User: The target is antibiotic biosynthesis monooxygenase from Planctomycetaceae.

Target sequence: MIYVNVLLTVREAADVPEIRQLLQKQGELSRAEPGCLRFEVYQSKNDSKVFILNEHWESQTALDAHRLAEAYTTIYVPRVLPRVDRVPHPSGLVQ

Starting nanobody, numbered sequentially: QVQLQESGGGLVQAGGSLRLSCAASGNIDSAYDEGWYRQAPGKEREFVAAIFSLGRTIYADSVKGRFTISRDNAKNTVYLQMNSLKPEDTAVYYCASEGTSYWGQGTQVTVSS

In silico complex, binder last:
């Protein structure tokens, strides 16, 4: 099980509506990928520029395949990343 | 964290060529998922090119056929070969990867007519 939490901060407030729509589509496509067990997008109630991606992948192989798939290569990399500051947090589950 | 350092920018005449370098250091597990982005004065940062694991590449429509992204694994360096440069390619160029948290200073490319 691979856990990744990604903090995204949109650089310009005017971009928030489009980034929200892009991340919604990215989530939809990612959840359909083999080995994606969870892909959820949260927008902070304290700061509308802040989004959190909560990702669960079955294996490293599934995560590697994600980085070649439609969501990552056509939405995330070319359309989301230019307009955000990103802090990735690969994570372990704390129980 | 991966640290990325851009270099190779400069002043070049329209129609000319430059090669940009993105050298990776630190924890480089994800160095194979690297991209180039650019920002011209007064414009939003835009995607230029990316190279993924297994060597797949993607390009912005504005640079297809003129720019080539490549990787030298021995040097942990990704290159952007820019040919047939145009004045509209003038920008600060940034590299980023899966492991990069923030944008660096970039490298300036200026294309004169």
């Amino acid at each position: 099980m691979i856990y990744v939490n990604v903090l995204l901060t949109v650089r310009e407030a005017a971009d928030v509506p489009e980034i929200r729509q892009l991340l919604q589509k990215q989530g939809e496509l990612s959840r359909a990928e083999p080995g994606c067990l969870r892909f959820e997008v949260y927008q902070s109630k304290n700061d509308s520029k802040v989004f959190i991606l909560n990702e669960h992948w079955e294996s490293q192989t599934a995560l590697d395949a994600h980085r070649l798939a439609e969501a990552y290569t056509t939405i995330y990399v070319p359309r989301v990343l230019p307009r955000v500051d990103r802090v990735p947090h690969p994570s372990g589950l704390v129980q | 964290q991966v640290q990325l350092q851009e270099s190779g920018g400069g002043l070049v005449q329209a129609g000319g060529s430059l090669r940009l370098s993105c050298a990776a250091s630190g924890n480089i597990d994800s160095a194979y998922d690297e991209g180039w982005y650019r920002q011209a004065p007064g414009k939003e940062r835009e995607f230029v090119a990316a190279i993924f694991s297994l060597g797949r590449t993607i390009y912005a429509d504005s640079v297809k056929g003129r720019f080539t992204i490549s990787r030298d694994n021995a040097k942990n360096t990704v290159y952007l070969q820019m040919n047939s440069l145009k004045p509209e390619d003038t920008a600060v160029y940034y590299c980023a990867s899966e492991g990069t948290s923030y944008w660096g200073q970039g490298t300036q490319v200026t294309v004169s007519s």

Every structure and every effect on binding here is computed, not measured.

The binder's F52, in CDR2, rests against target L68, Y72, T73 and V77, while S101, in CDR3, grazes target R86, V87 and P88. True or false: F52Y with S101R would favor binding relative to the starting design, our reference.

Expert: False; the pair is predicted to strongly disfavor binding. No reliable pose emerges. A hydroxyl may suit the largely nonpolar patch poorly, or the new arginine may repel target R86, but this candidate cannot separate the two.

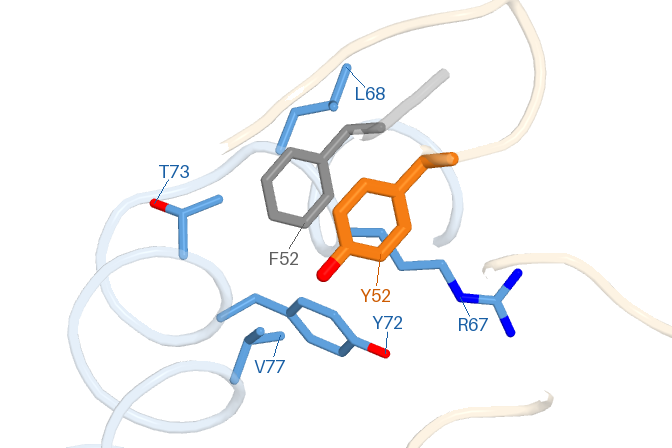
Binder mutation F52Y near target R67, L68, Y72, T73 and V77, with the old side chain gray, the new one orange and target residues blue. Here and below, any dashes link polar atoms that lie close in one sampled model; some don't hold up in repeat predictions, and the text doesn't count them.

User: I58, in the binder's CDR2, leans on target T73. Were the binder to carry I58Y, how would it fare?

Expert: Likely far worse than the reference. The binder cannot be placed with confidence, perhaps because the large ring is hard to fit where a compact, branched side chain sat.

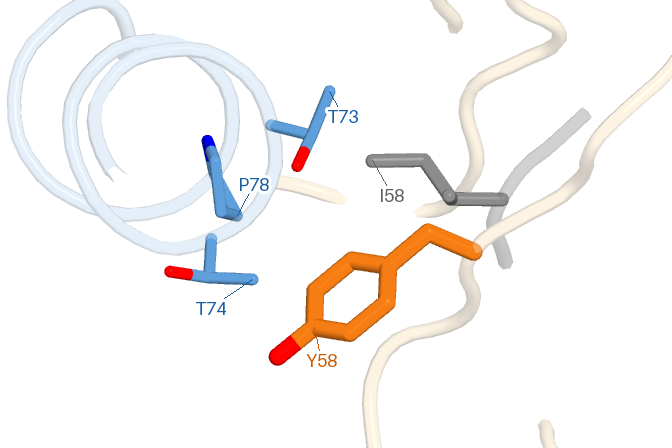
Binder mutation I58Y near target T73, T74 and P78.

User: Does F52M, replacing the binder's ring against target L68, Y72, T73 and V77, disrupt association?

Expert: Yes, association is predicted to be badly disrupted, again without a trustworthy pose. Methionine is hydrophobic but flexible, so this patch probably needs a ring's flat, rigid shape as well.

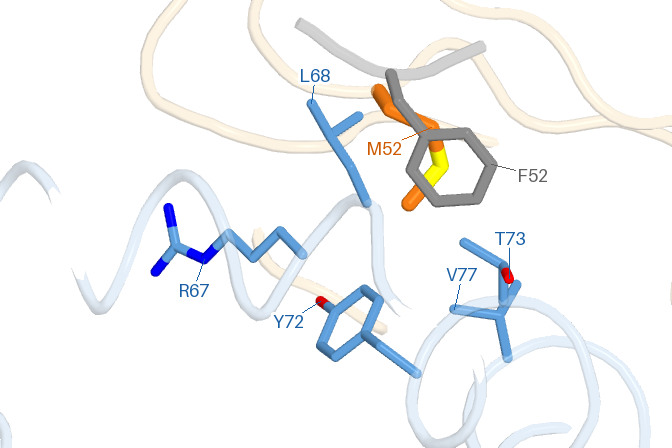
Binder mutation F52M near target R67, L68, Y72, T73 and V77.

User: The binder's S53, in CDR2, just brushes target L68. Tell me whether S53R affects binding.

Expert: It seems to: predicted binding improves, and this becomes the reference. R53 touches target D64 and L68 only lightly. Nearby, binder R56 gains a hydrogen bond to target T73, and binder I58 shifts from T73 to target P78. A long side chain may help seat the loop, with its positive charge suiting D64.

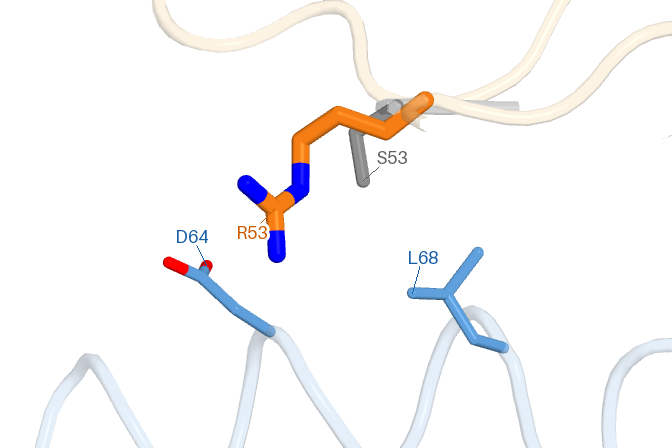
Binder mutation S53R near target D64 and L68.

User: Binder E34, in CDR1, has no lasting target contact, and I58 now lies against target P78. Would the E34M, I58V variant be preferred?

Expert: No, the reference is expected to bind much better. M34 stays off the target, and V58 only skims target T73. Lost packing on P78 could matter, but so could an indirect effect of E34M.

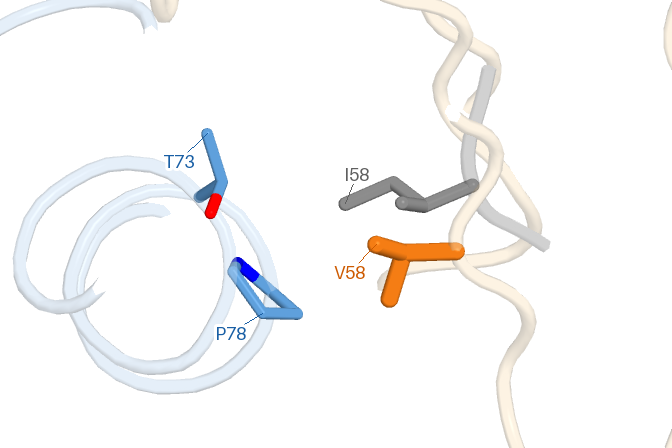
Binder mutation I58V near target T73 and P78.

User: G99, in the binder's CDR3, makes slight contact with target R86. True or false: G99I would favor binding.

Expert: False; the prediction is a large loss. I99 finds no stable contact, binder D33 loses its hydrogen bond and packing with target Y72, and binder I58 returns to target T73. In this version of the loop, the added bulk may disturb its neighbors without reaching anything useful.

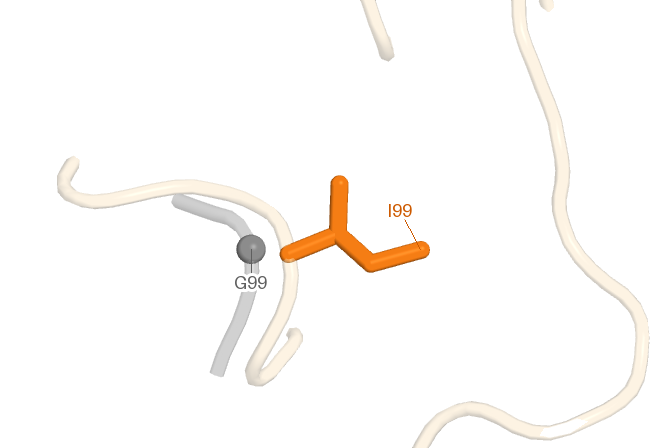
Binder mutation G99I, with no target residue close enough to draw.

User: L54, in the binder's CDR2, sits against target L68. How would a binder carrying L54M fare?

Expert: Likely on par with the reference, which stays. M54 touches L68 more lightly, suggesting that close packing here contributes little.

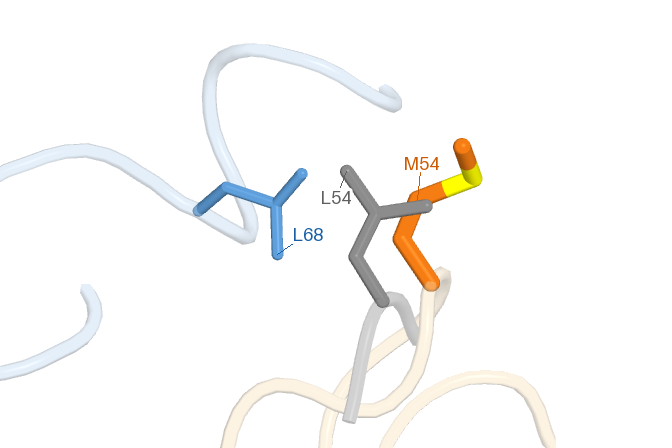
Binder mutation L54M near target L68.

User: Binder R53 grazes target D64 and L68. Does R53G disrupt association?

Expert: Yes, severely, according to the prediction. G53 keeps only a faint contact with L68, binder R56 loses its hydrogen bond to target T73, and binder I58 moves back onto T73. Glycine may leave CDR2 too flexible to hold its position.

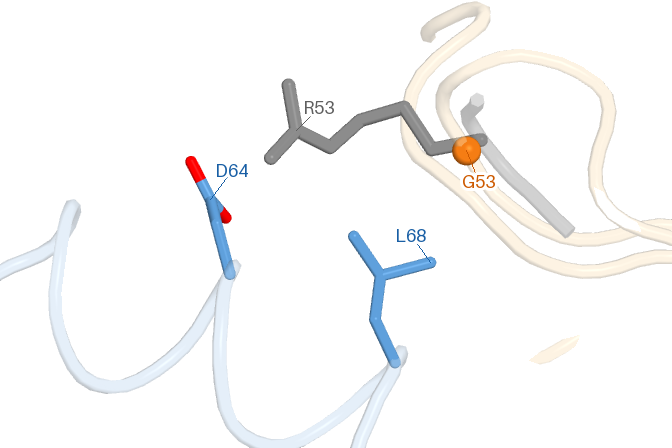
Binder mutation R53G near target D64 and L68.

User: In the binder's CDR3, E98 forms salt bridges with target R67 and R86, packs against R67, and hydrogen-bonds to target Y72. The backbones of E98 and T100 both bond to R86. Tell me whether E98D with T100D affects binding.

Expert: It seems to: modelled binding weakens. D98 keeps the R67 salt bridge and the backbone bond, but loses the other contacts. D100 hardly touches R86, and binder D33 stops packing on Y72. The shorter D98 may fill the site less well, though either mutation could be responsible.

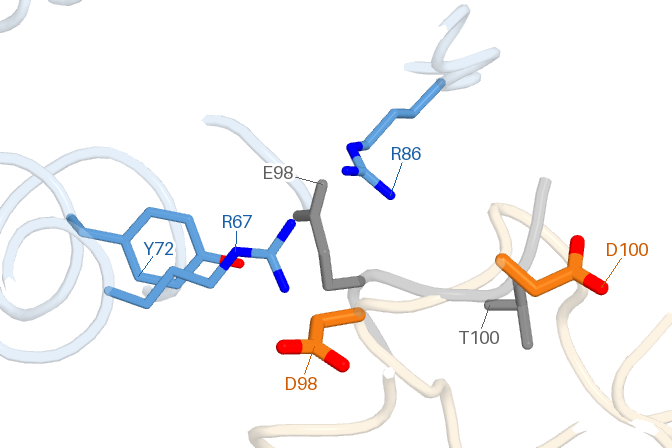
Binder mutations E98D and T100D near target R67, Y72 and R86.

User: Would R53Q be preferred over the binder's arginine, with its light touch on target D64 and L68?

Expert: No, the reference is predicted to bind better. Q53 brushes the same residues, while binder I58 comes off target P78. A shorter, neutral polar side chain may support the loop less well, but its own contacts don't explain the loss.

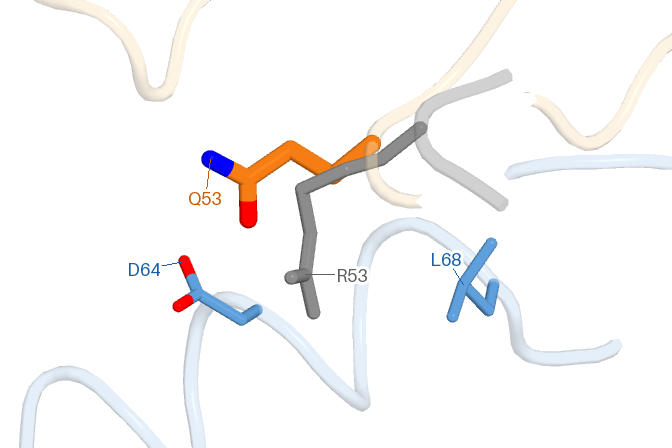
Binder mutation R53Q near target D64 and L68.

User: In the reference, binder F52 packs against target Y72, T73 and V77. True or false: F52R would favor binding.

Expert: False; it is expected to disfavor binding sharply, and no dependable pose is found. Arginine would remove the ring and put a charge on a mostly nonpolar surface near target R67, both plausibly costly.

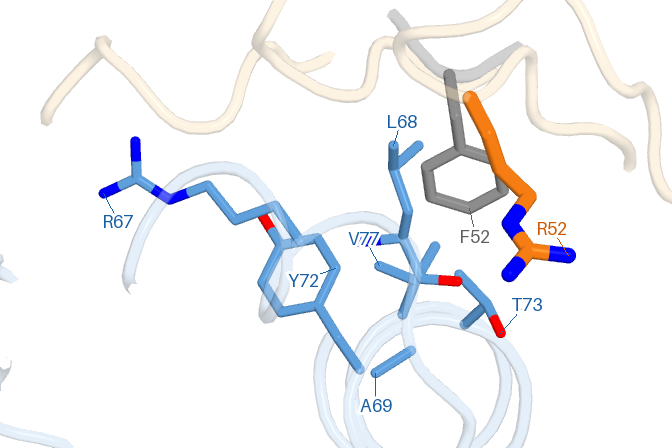
Binder mutation F52R, laid onto the earlier design's pose, near target R67, L68, A69, Y72, T73 and V77.

User: And if the binder carried F52W at that same patch of target Y72, T73 and V77?

Expert: It would likely fare worse than the reference. W52 keeps those contacts, adds packing on target R67 and L68, and hydrogen-bonds to R67's backbone, but binder I58 leaves target P78. An aromatic ring seems to suit the site, yet a larger one may displace its neighbors. More contacts need not mean a better fit.

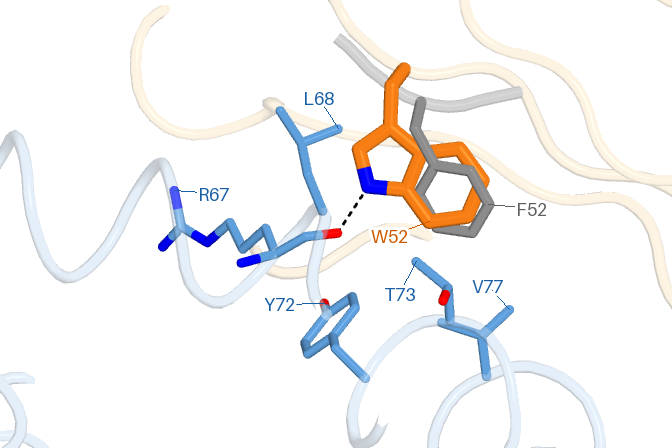
Binder mutation F52W near target R67, L68, Y72, T73 and V77.

User: Does R53E, reversing the binder's charge where it skims target D64 and L68, disrupt association?

Expert: Yes, predicted association suffers. E53 puts a negative charge near D64, and binder R56 loses both its hydrogen bond and its packing with target T73. Repulsion probably nudges the loop out of place.

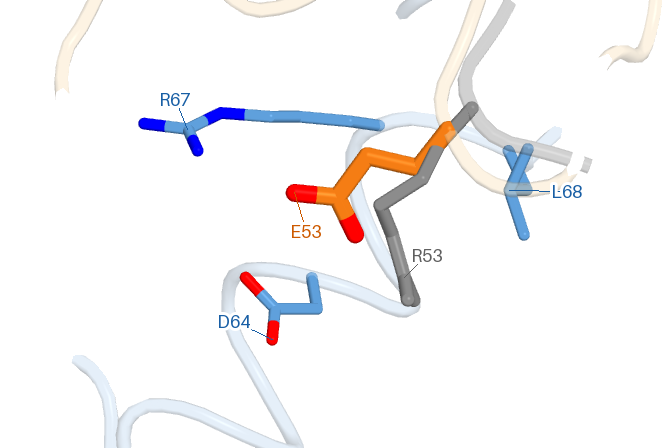
Binder mutation R53E near target D64, R67 and L68.

User: Binder I58 rests on target P78. Tell me whether I58L affects binding.

Expert: It seems to: computed binding weakens. L58 lies on target T73 instead, while binder R56 gives up T73 and packs on target L68. Leucine has the same size but branches differently, so shape appears to matter here.

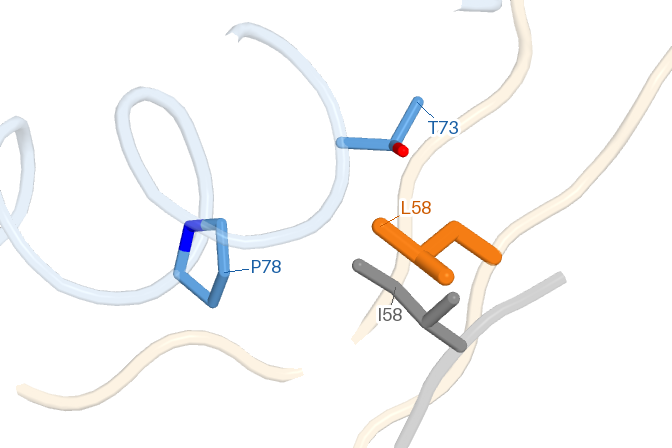
Binder mutation I58L near target T73 and P78.

User: Binder E98 pairs with target R67 and R86 and hydrogen-bonds to target Y72. Would the E98L variant be preferred?

Expert: Yes, it is predicted to bind far better and becomes the reference. The salt bridges disappear, but L98 packs on target V77 while its backbone bonds to Y72 and R86. Binder framework residue R45 gains a hydrogen bond to the backbone of target L81. The gain comes even though binder D33 lets go of Y72, binder I58 leaves target P78, and binder R53 nears the like-charged R67. Burying leucine probably pays better than burying a carboxylate, which must shed water to form its salt bridges.

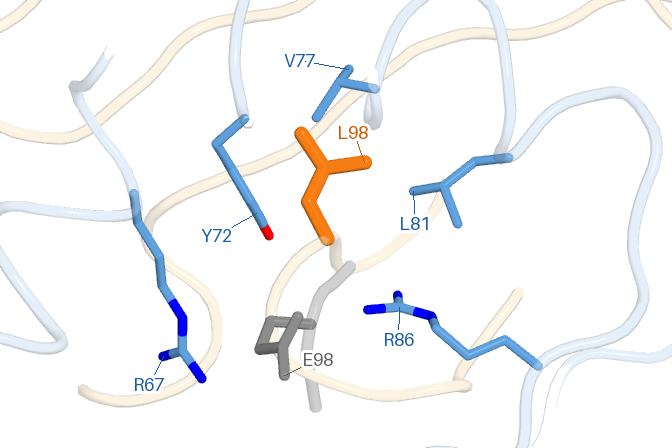
Binder mutation E98L near target R67, Y72, V77, L81 and R86.

User: With L98 beside it, binder G99 lightly touches target R67, Y72 and R86. True or false: G99I would favor binding in this setting.

Expert: False; predicted binding is essentially unaffected, so the reference stays. I99 packs on R67, while binder R45 trades its bond to target L81 for packing on target R11. The same mutation was very costly beside E98, so L98 may position the loop to accept a side chain here.

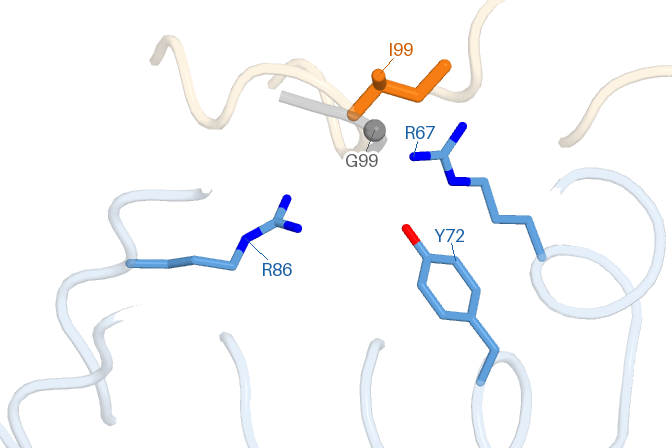
Binder mutation G99I near target R67, Y72 and R86.

User: Binder R53 now forms a salt bridge with target D64, packs on target L68 and lies near target R67. G99 still grazes target R67, Y72 and R86. How would R53M with G99F fare?

Expert: Likely better than the reference, which it replaces. M53 keeps the L68 packing, shedding both the salt bridge and the like-charge pairing. F99 packs on target L63 and R67, and its backbone bonds to Y72 and R86. The binder's CDR1 joins in: S30's backbone bonds to R67, and Y32 bonds to D64 and R67. The ring may hold R67 in place for these partners, though this candidate alone cannot divide the credit between the mutations.

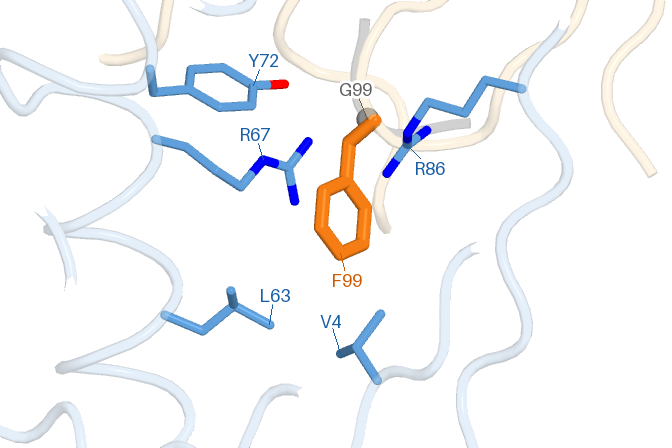
Binder mutation G99F near target V4, L63, R67, Y72 and R86.

User: Binder F99 lies against target L63 and R67, with backbone bonds to target Y72 and R86. Does F99I disrupt association?

Expert: Yes, association is predicted to weaken, and F99 stays. I99 keeps only the R67 packing, and the hydrogen bonds from binder S30 and Y32 vanish. Binder L98 picks up the backbone bond to Y72, and binder R45 and I58 settle on target R11 and T73 respectively, without making up the loss. This points to the ring itself contributing, probably by reaching L63 and supporting R67.

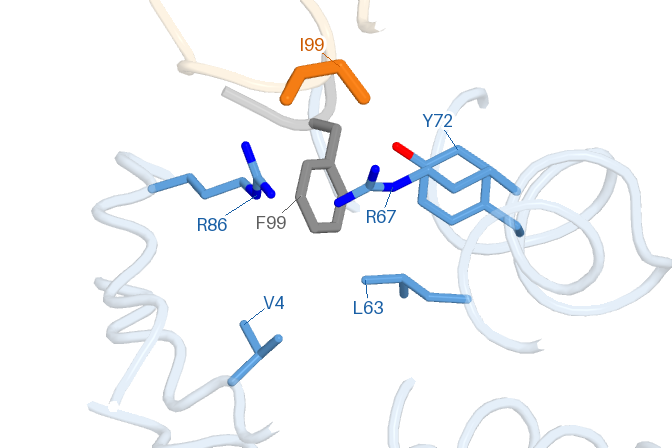
Binder mutation F99I near target V4, L63, R67, Y72 and R86.

User: Which design comes out best, and what does this target want from a binder?

Expert: The best carries S53M, E98L and G99F. It is predicted to bind far better than the start, with a confidently modelled interface.

Final sequence: QVQLQESGGGLVQAGGSLRLSCAASGNIDSAYDEGWYRQAPGKEREFVAAIFMLGRTIYADSVKGRFTISRDNAKNTVYLQMNSLKPEDTAVYYCASLFTSYWGQGTQVTVSS

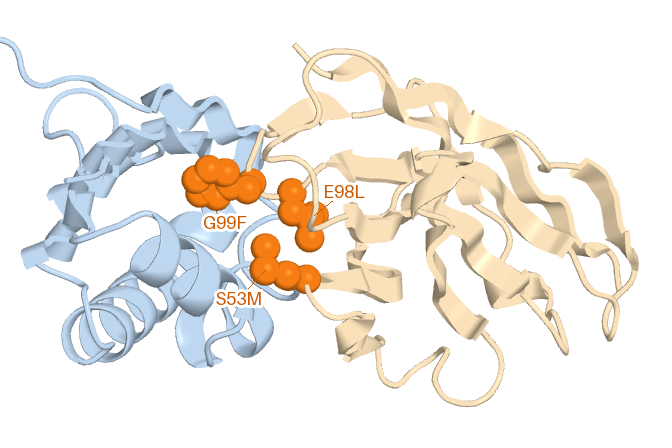
The final complex, with the target pale blue, the binder pale orange and side chains that differ from the start as orange spheres.

The predictions favor hydrophobic side chains of the right shape, surrounded by hydrogen bonds. In the binder's CDR3, they favor leucine at 98, against target V77 and L81, and phenylalanine at 99, against target L63 and R67. Both bond to target R86 through their backbones, and binder S101 engages R86 and target P88.

In CDR2, phenylalanine at 52 is favored for covering target L68, Y72, T73 and V77. Position 53 does best with a long side chain beside target L68, either arginine or, together with F99, methionine. Isoleucine remains preferred at 58 despite lacking a firm final contact, while 54 accepts leucine or methionine.

Around this core, binder S30, Y32 and D33 make polar contacts with target R67, and binder R56 bonds to the backbone of target L68. Framework residues Y37, R45 and F47 cover the target loop from V77 to P82. None of these was mutated, so their importance is inferred from contacts alone.

The predictions argue against replacing the binder's F52, putting glycine, glutamine or glutamate at 53, or putting tyrosine or leucine at 58. They also disfavor an acid at 98, however inviting the target's nearby arginines look.